Mutating a minibinder against a Clostridiales histidine kinase

The target is a histidine kinase from Clostridiales bacterium, possibly a single domain of it, and the binder is a 69-residue minibinder.

Target sequence: MPEIALHLLDLVQNSIRAGAKTVRIVIDLSAQLLLTLTLMDDGCGMDEEMAALAHSPFGTSRTTRKVGLGIPLTRESALATGGSFSLTSEPGIGTTVTASFDTRHIDCPPLGKLEDTLVSLILANPDQPEFEISLSSKDANEVLDTRQIKQTLGTVPITTPDVALWLTACLRDMTENTLGGITS

Starting design: MKMSKKFNKRFFKQAKKLLKFTKNKEVKKELKKALREQINDFLDELKLGGVISENDKEAAKEFLKFLEQ

In silico complex, binder last:
């Protein structure tokens, strides 16, 4: 199974294809070491038929073409740890995906290079969507919002090399401060 | 626009780090200009009845002096 960061990458790509203007990424590590990833977008959403197919067991070729492999693979990966998976979506409103991973389980994939994944998503999509990234654990809560960063930068593009290095350092610090117990 | 809650000790620490990461002189000049304008607007807004801790107000003034280096 892919690393958790790669599952996140795939899910965010779905939000981008859905035309989202805002993508909210929430990652929480509970005191019991349950990792919960929630992705919320304001894209075009899915109708009832497409949403039902996204909950189907992995292996339907029609489902994989329309929703990609990110949703079924993430669901399978989360459930393999004894975690959970849910998807809610409404056409014209958006989509919310929630997946939880019991990080104590032997089948739990590693977190991966989460900060690298997040930086790549932001820099590859400088104009749209905006990203709000919330990382939290028992005693820490860290938020990064590209709208606020762009406001701070004024006319300086977020893709400027020096800014990109700073952004990478920020996301690395956030990940270590909140998810350091499970980073690899 | 609600900039008053943004300018706290954490913000100024990150802004200093951003400036340290910025090696290009023109980019750094533009960042300093943008930061100075935003912080001055914030301090002006406080005169109109904003609420902020004295520590955060002092941190903003110290950061403005830092920008002049």
């Amino acid at each position: 199974m892919p690393e958790i960061a790669l599952h996140l990458l795939d899910l965010v790509q779905n939000s981008i294809r859905a035309g989202a203007k805002t993508v909210r990424i929430v990652i929480d590590l509970s005191a019991q070491l349950l990792l919960t990833l929630t992705l919320m977008d304001d894209g075009c959403g899915m109708d009832e038929e497409m949403a039902a197919l996204a909950h189907s067991p992995f292996g339907t070729s029609r489902t994989t073409r329309k929703v990609g492999l990110g949703i079924p693979l993430t669901r399978e990966s989360a459930l393999a740890t004894g975690g959970s998976f849910s998807l809610t979506s409404e056409p014209g409103i958006g989509t919310t995906v929630t997946a939880s991973f019991d990080t104590r389980h032997i089948d739990c994939p590693p977190l991966g290079k989460l900060e690298d994944t997040l930086v790549s998503l932001i820099l590859a999509n400088p104009d749209q969507p905006e990203f709000e990234i919330s990382l939290s654990s028992k005693d820490a809560n860290e938020v990064l919002d590209t709208r606020q960063i762009k406001q701070t930068l004024g006319t300086v593009p977020i893709t400027t090399p020096d800014v990109a290095l700073w952004l990478t350092a920020c996301l690395r610090d956030m990940t270590e401060n909140t998810l350091g117990g499970i980073t690899s | 626009m609600k900039m008053s809650k943004k300018f706290n000790k954490r913000f100024f620490k990150q802004a200093k780090k951003l400036l340290k990461f910025t090696k290009n002189k023109e980019v750094k000049k533009e960042l300093k200009k943008a930061l100075r304008e935003q912080i001055n607007d914030f301090l002006d807004e406080l005169k109109l009845g904003g609420v902020i801790s004295e520590n955060d107000k002092e941190a903003a003034k110290e950061f403005l002096k830092f920008l002049e280096q």

Every structure and outcome here is a computed prediction, and none comes from a binding measurement.

The starting design binds through two helices and the loop between them. In helix 1, Lys17, Leu18 and Phe21 gather around target Trp166, while Phe11 rests on target Thr152. Arg10 and Lys17 form salt bridges with target Glu142 and Asp173, respectively. The loop, Thr22 to Asn24, holds target Asp162, largely through backbone hydrogen bonds. In helix 2, Val27 meets target Thr160, Leu31 covers target Leu153 and Val156, and Gln38 hydrogen-bonds to the backbone of target Gln151 and Thr152.

All mutations are in the binder. Each candidate is compared with the parent sequence, the best design up to that point.

Candidate 1. p.Arg10Lys/p.Phe21Tyr/p.Lys23Tyr/p.Gln38Lys gives a large predicted loss. No reliable binding mode emerges, so only the old contacts are known: Arg10 with target Glu142, Phe21 with target Leu165, Trp166 and Ala169, Lys23 with target Asp162, and Gln38 with the target backbone. The mutations touch sites all along the interface, and their effects cannot be separated here.

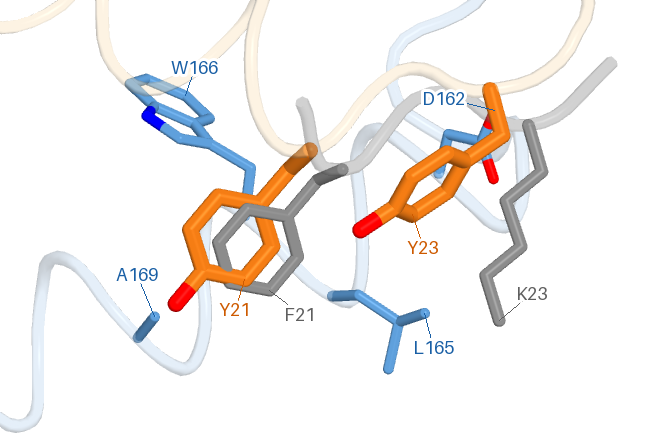
p.Phe21Tyr and p.Lys23Tyr near target Asp162, Leu165, Trp166 and Ala169, with old side chains gray, new ones orange and target residues blue. Dashes in these pictures mark polar contacts in a single prediction; the text goes by what most predictions agree on, which may be fewer bonds.

Candidate 2. With p.Met1Phe, predicted binding is improved. Both methionine and phenylalanine only graze target Gln151 from the N-terminal loop, so the contacts do not explain the gain. Phe1 enters the parent sequence.

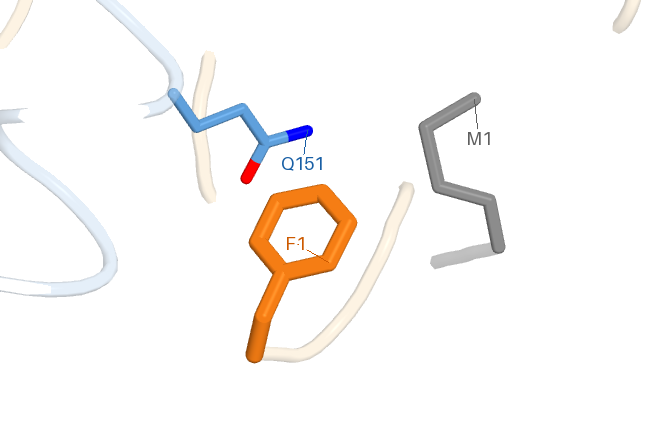
p.Met1Phe beside target Gln151, with the old binder overlaid on the new pose.

Candidate 3. p.Met3Phe/p.Gln14Ser/p.Phe21Glu/p.Gln38Asn is predicted to be severely damaging. The binder shifts, and some contacts are gained: Phe3 reaches target Asp145 and Arg147, Ser14 makes a backbone hydrogen bond with target Trp166, and Asn38 bonds to target Gln151. However, Glu21 abandons the target's Leu165, Trp166 and Ala169 patch, and Asn24 loses its bond to target Asp162. An acid is a plausible misfit at that nonpolar patch, though it is not tested alone.

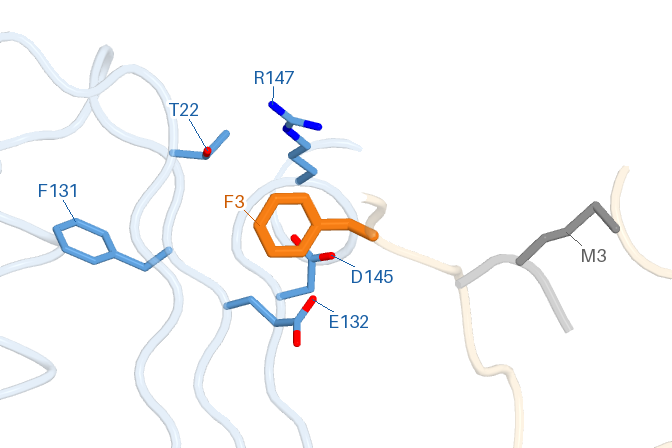
p.Met3Phe near target Asp145 and Arg147, with the old binder overlaid on the new pose.

Candidate 4. For p.Ala34Lys, predicted affinity falls steeply, and the binder finds no dependable placement. In helix 2, Ala34 lies just within reach of target Thr152, Leu153 and Gly154. A long, charged side chain probably fits poorly where the helix passes so near the target.

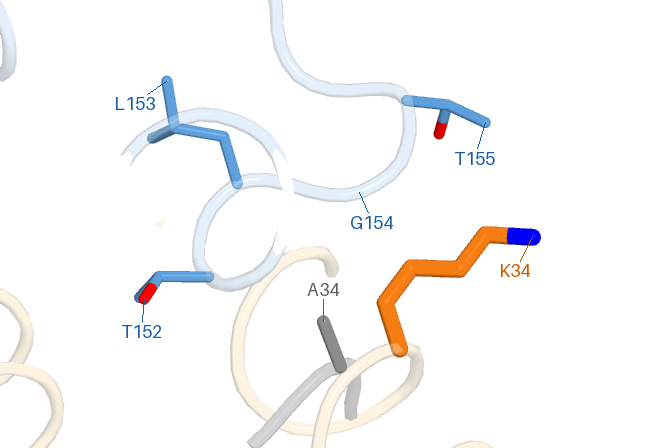
p.Ala34Lys facing target Thr152, Leu153, Gly154 and Thr155.

Candidate 5. p.Gln14His reduces predicted binding. In helix 1, Gln14 only brushes target Trp166 and Cys170, whereas His14 makes a backbone hydrogen bond with that tryptophan. Meanwhile, binder Gln38 loses its bond to the backbone of target Thr152. The local gain may be outweighed by a poorer fit elsewhere.

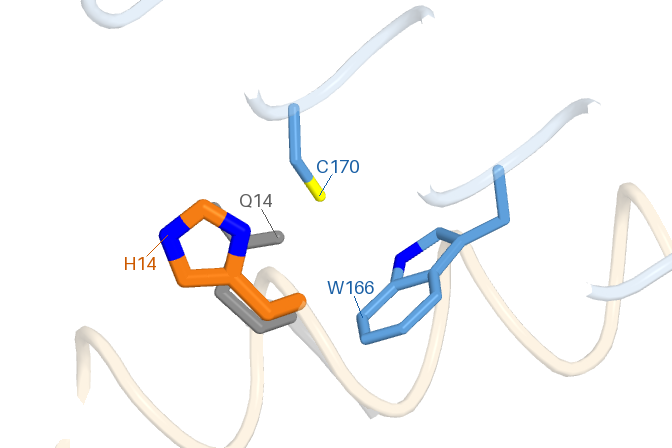
p.Gln14His beside target Trp166 and Cys170.

Candidate 6. p.Phe1Met/p.Lys17Phe/p.Phe21Lys/p.Leu31Ile brings a large predicted loss. The modelled complex is too uncertain to read. Phenylalanine cannot reproduce Lys17's salt bridge with target Asp173, Lys21 brings charge to a nonpolar patch, and Ile31 reshapes the side chain covering target Leu153 and Val156. Any of these could contribute.

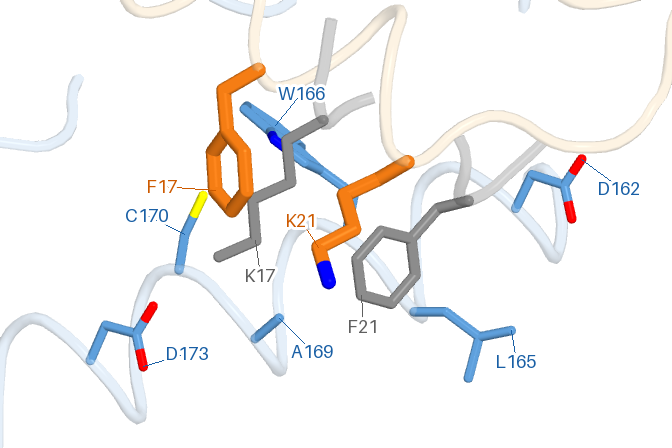
p.Lys17Phe and p.Phe21Lys around target Leu165, Trp166, Ala169 and Asp173.

Candidate 7. With p.Leu18Ala/p.Lys23Gln/p.Glu30Asp/p.Leu31Ser, predicted binding is greatly reduced, and no clear pose remains. In the parent sequence, Leu18 leans on target Trp166 and Leu31 on target Leu153 and Val156. Shrinking both leucines likely strips hydrophobic packing from both helices, although the changes at Lys23 and the peripheral Glu30 may also matter.

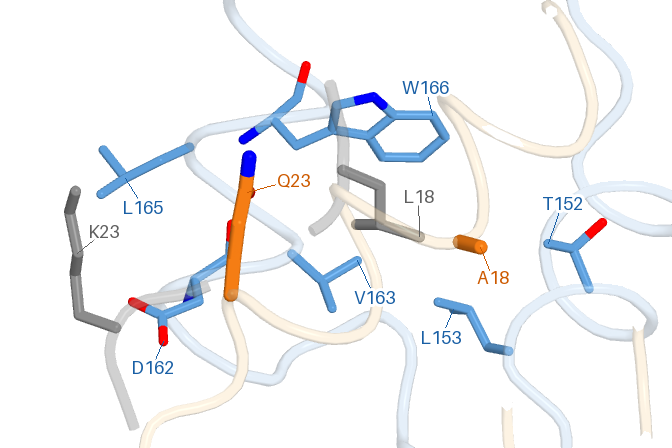
p.Leu18Ala and p.Lys23Gln near target Asp162, Val163 and Trp166, with the candidate overlaid on the earlier pose.

Candidate 8. p.Gln38Lys on its own makes predicted affinity fall sharply. Lys38 still lies against target Gln151, but the hydrogen bonds to the backbone of target Gln151 and Thr152 disappear. New packing of binder Leu35 on that threonine does not compensate. This suggests that the site suits an amide, and the same mutation may account for part of candidate 1's loss.

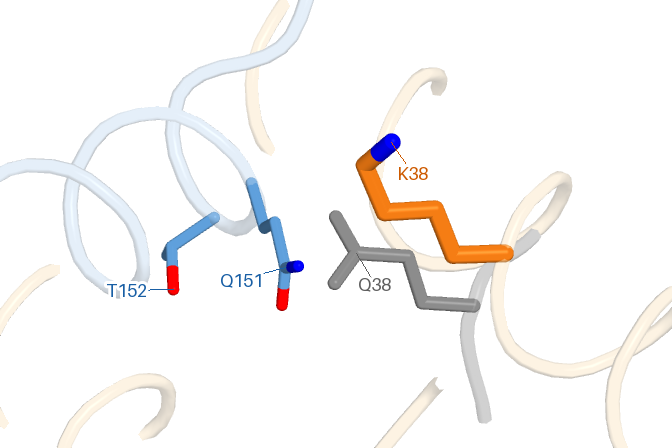
p.Gln38Lys next to target Gln151 and Thr152.

Candidate 9. p.Gln14Ile is predicted to be highly damaging. No trustworthy pose is obtained, although Gln14 has only marginal contact with target Trp166 and Cys170. Together with the histidine result, this suggests that the position accommodates a flexible polar chain better than a ring or a branched hydrophobe.

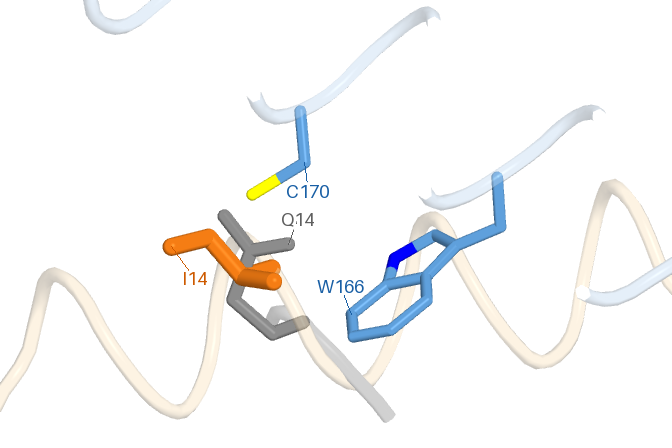
p.Gln14Ile beside target Trp166 and Cys170.

Candidate 10. p.Thr22Tyr results in a predicted loss. The new ring in the binder's loop still contacts target Asp162, but the pose moves. Helix 1 picks up packing on target Val143, Gln148 and Gln151, while Arg10 loses its salt bridge, Val27 leaves target Thr160, and Gln38 loses its bond to the backbone of target Gln151. The extra bulk seems to displace the binder.

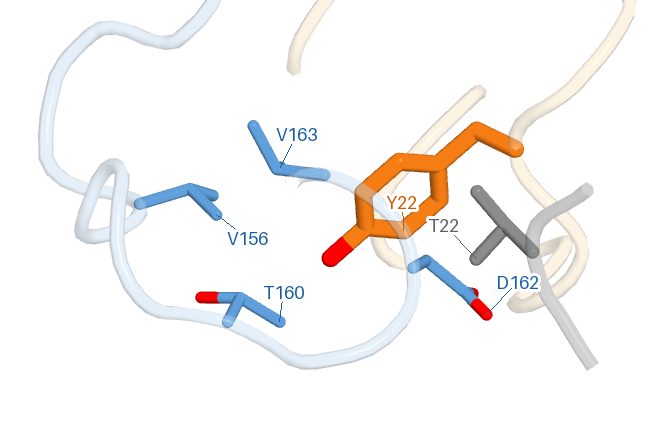
p.Thr22Tyr among target Val156, Thr160, Asp162 and Val163.

Candidate 11. With p.Phe21Met, predicted affinity rises. Methionine covers the same target residues as phenylalanine: Leu165, Trp166 and Ala169. The contacts alone do not explain the gain, but a flexible nonpolar chain may follow this helical surface more closely than a rigid ring. Met21 joins Phe1 in the parent sequence.

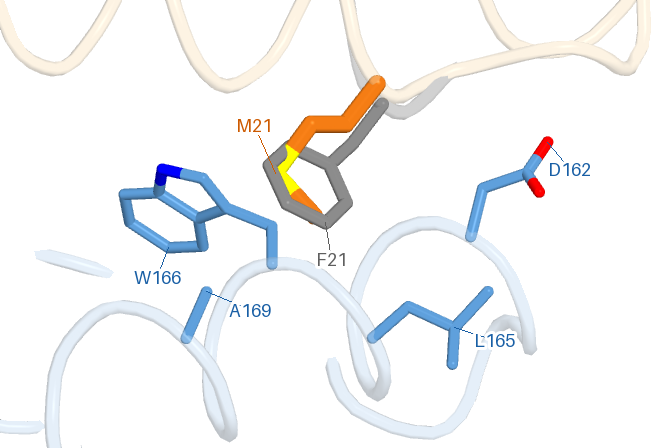
p.Phe21Met against target Leu165, Trp166 and Ala169.

Candidate 12. p.Phe1Met leaves predicted binding essentially unchanged. Phe1 has no consistent target contact in the current parent sequence, while Met1 settles on target Arg147 and Gln148 without evident benefit. The advantage of phenylalanine in candidate 2 therefore appears to depend on context. Phe1 stays.

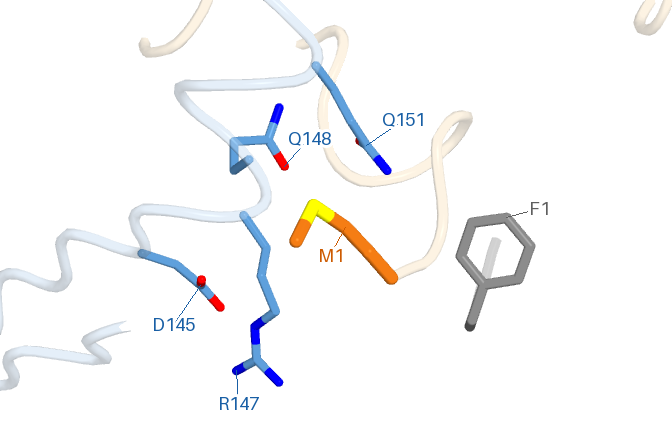
p.Phe1Met near target Arg147 and Gln148, with the old binder overlaid on the new pose.

Candidate 13. p.Asn24Asp is predicted to be tolerated, with no clear gain. The loop's backbone hydrogen bond with target Asp162 survives despite the added negative charge, probably because the new side chain is nearly the same shape. The parent sequence keeps Asn24.

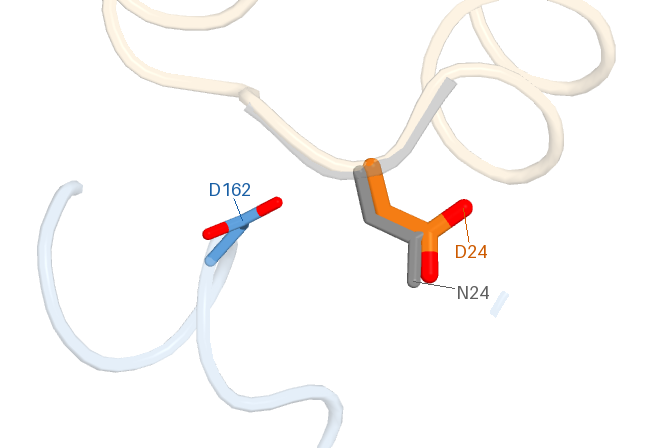
p.Asn24Asp beside target Asp162.

Candidate 14. p.Met3Phe/p.Phe11Tyr/p.Ala34Thr/p.Gln38Asn is predicted to be advantageous. Where Met3 had no stable contact, Phe3 lies on target Asp145, Arg147 and Gln148. Tyr11 replaces packing on target Thr152 with a hydrogen bond, which its hydroxyl makes possible, and rests on target Gln148. Compact Thr34 packs against target Gly154, and Asn38 keeps an amide bonded to the backbone of target Gln151. Binder Phe1 now reaches target Thr22, and binder Lys6 trades a bond with target Gln151 for a backbone bond with target Gln148. No single mutation can be credited, and Phe3 and Asn38 also appeared in candidate 3. All four pass into the parent sequence.

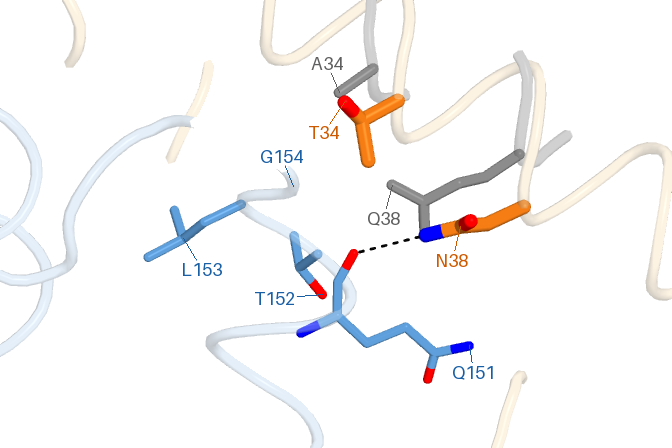
p.Ala34Thr and p.Gln38Asn along target Gln151, Thr152, Leu153 and Gly154.

Candidate 15. For p.Phe1Tyr/p.Lys23Trp/p.Asn24Thr/p.Leu35Ala, the predicted loss is large. The binder shifts, with Tyr1 moving from target Thr22, Arg24, Met40 and Asp41 to target Arg147, and Phe3 losing its packing. Trp23 lies on target Asp162 and Val163, but the loop's backbone bonds to that aspartate are gone. Ala35 no longer reaches target Thr152. The loss probably reflects several footholds weakening together.

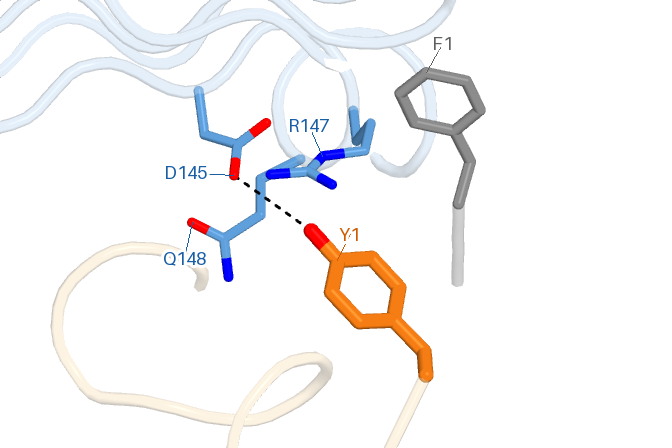
p.Phe1Tyr near target Asp145, Arg147 and Gln148, with the old binder overlaid on the new pose.

Candidate 16. With p.Phe1Tyr/p.Tyr11Ala/p.Met21Phe/p.Leu31Phe, predicted binding is reduced. Tyr1 only skims target Arg24 and Arg147, Ala11 lacks the hydrogen bond to target Thr152, and Phe21 reverses an earlier predicted gain while covering the same patch. Phe31 extends its packing to target Thr152 and Val163, but binder Gln14 and Lys17 lose contacts with target Trp166. Broader coverage at position 31 does not appear to offset the combined costs.

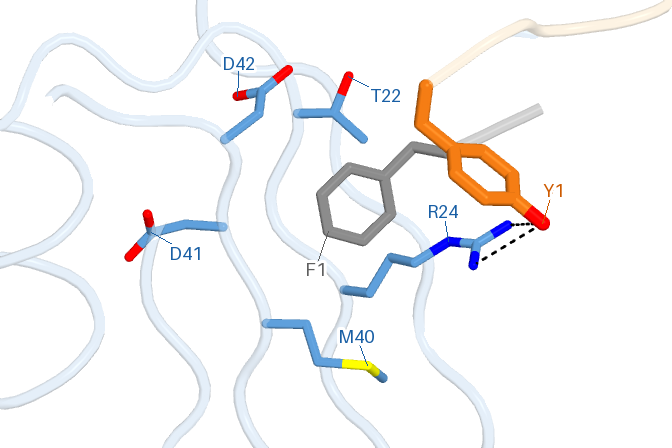
p.Phe1Tyr near target Thr22, Arg24, Met40, Asp41 and Asp42.

Candidate 17. p.Leu35Lys causes a steep fall in predicted affinity. The binder can no longer be placed with confidence. In the parent sequence, Leu35 packs from helix 2 onto target Thr152, and a charged group is probably costly to bury there.

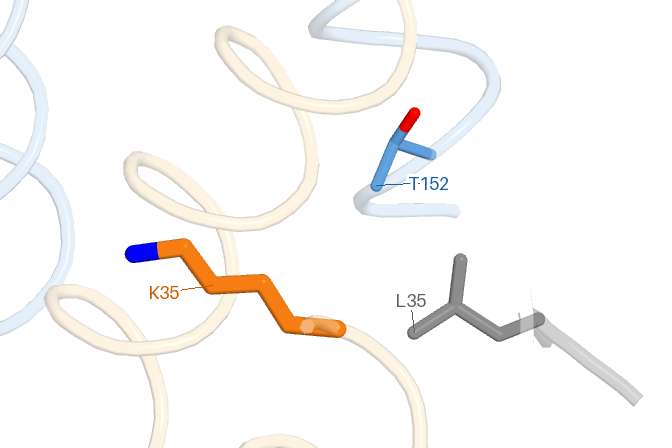
p.Leu35Lys beside target Thr152, with the candidate overlaid on the earlier pose.

Candidate 18. p.Phe1Tyr/p.Val27Met/p.Glu30Asp/p.Leu31Gly is predicted to be severely damaging. No convincing complex forms. Val27, Glu30 and Leu31 all contact target Val156 in the parent sequence, so this patch is remodelled along with the N-terminal contact. Gly31 is a likely contributor, since it removes a hydrophobic side chain and tends to destabilize helices, but its effect is not isolated.

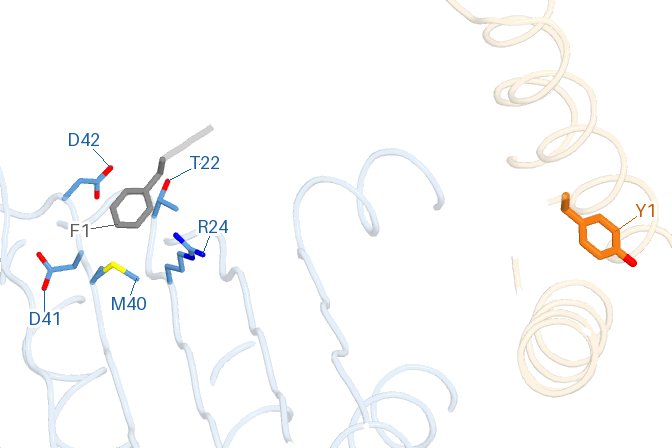
p.Phe1Tyr near target Thr22, Arg24, Met40 and Asp41, with the candidate overlaid on the earlier pose.

Candidate 14 is the best design overall, carrying p.Met1Phe/p.Met3Phe/p.Phe11Tyr/p.Phe21Met/p.Ala34Thr/p.Gln38Asn relative to the start. Its predicted binding is greatly improved over the starting design, and its interface is modelled with confidence.

Final design: FKFSKKFNKRYFKQAKKLLKMTKNKEVKKELKKTLRENINDFLDELKLGGVISENDKEAAKEFLKFLEQ

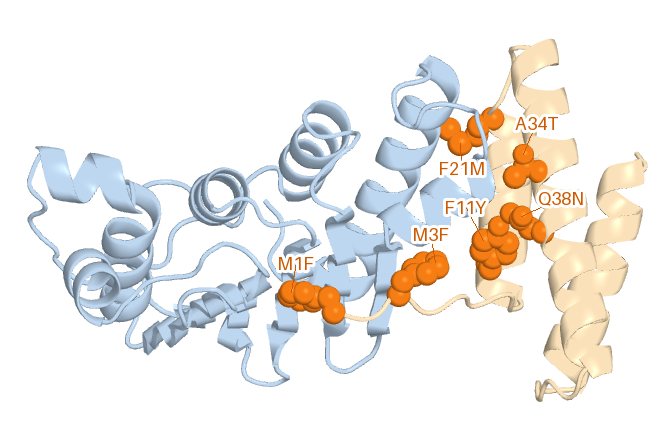
The whole final complex, with the target pale blue, the binder pale orange and side chains that differ from the start as orange spheres.

The predictions favor nonpolar cover over two target patches. At target Leu165, Trp166 and Ala169, binder Met21 is preferred to phenylalanine, with Leu18 alongside and Lys17 reaching target Asp173. At target Thr152, Leu153 and Val156, the favored design keeps Val27, Leu31 and Leu35. Between the helices, its loop makes backbone hydrogen bonds to target Asp162, with compact Thr22 and either asparagine or aspartate at 24.

Around target Gln151 to Gly154, the predictions favor an amide at binder position 38 and a small residue at 34. Tyr11 and the N-terminal Phe1 and Phe3 extend the modelled interface, although Tyr11 and Phe3 are supported only in combination, and Phe1's benefit depends on context. The clearest things to avoid are lysine at 34, 35 or 38, isoleucine or histidine in place of Gln14, and tyrosine at 22. Charge at 21 and very small residues at 31 also look unfavorable, though only on the evidence of combined mutations.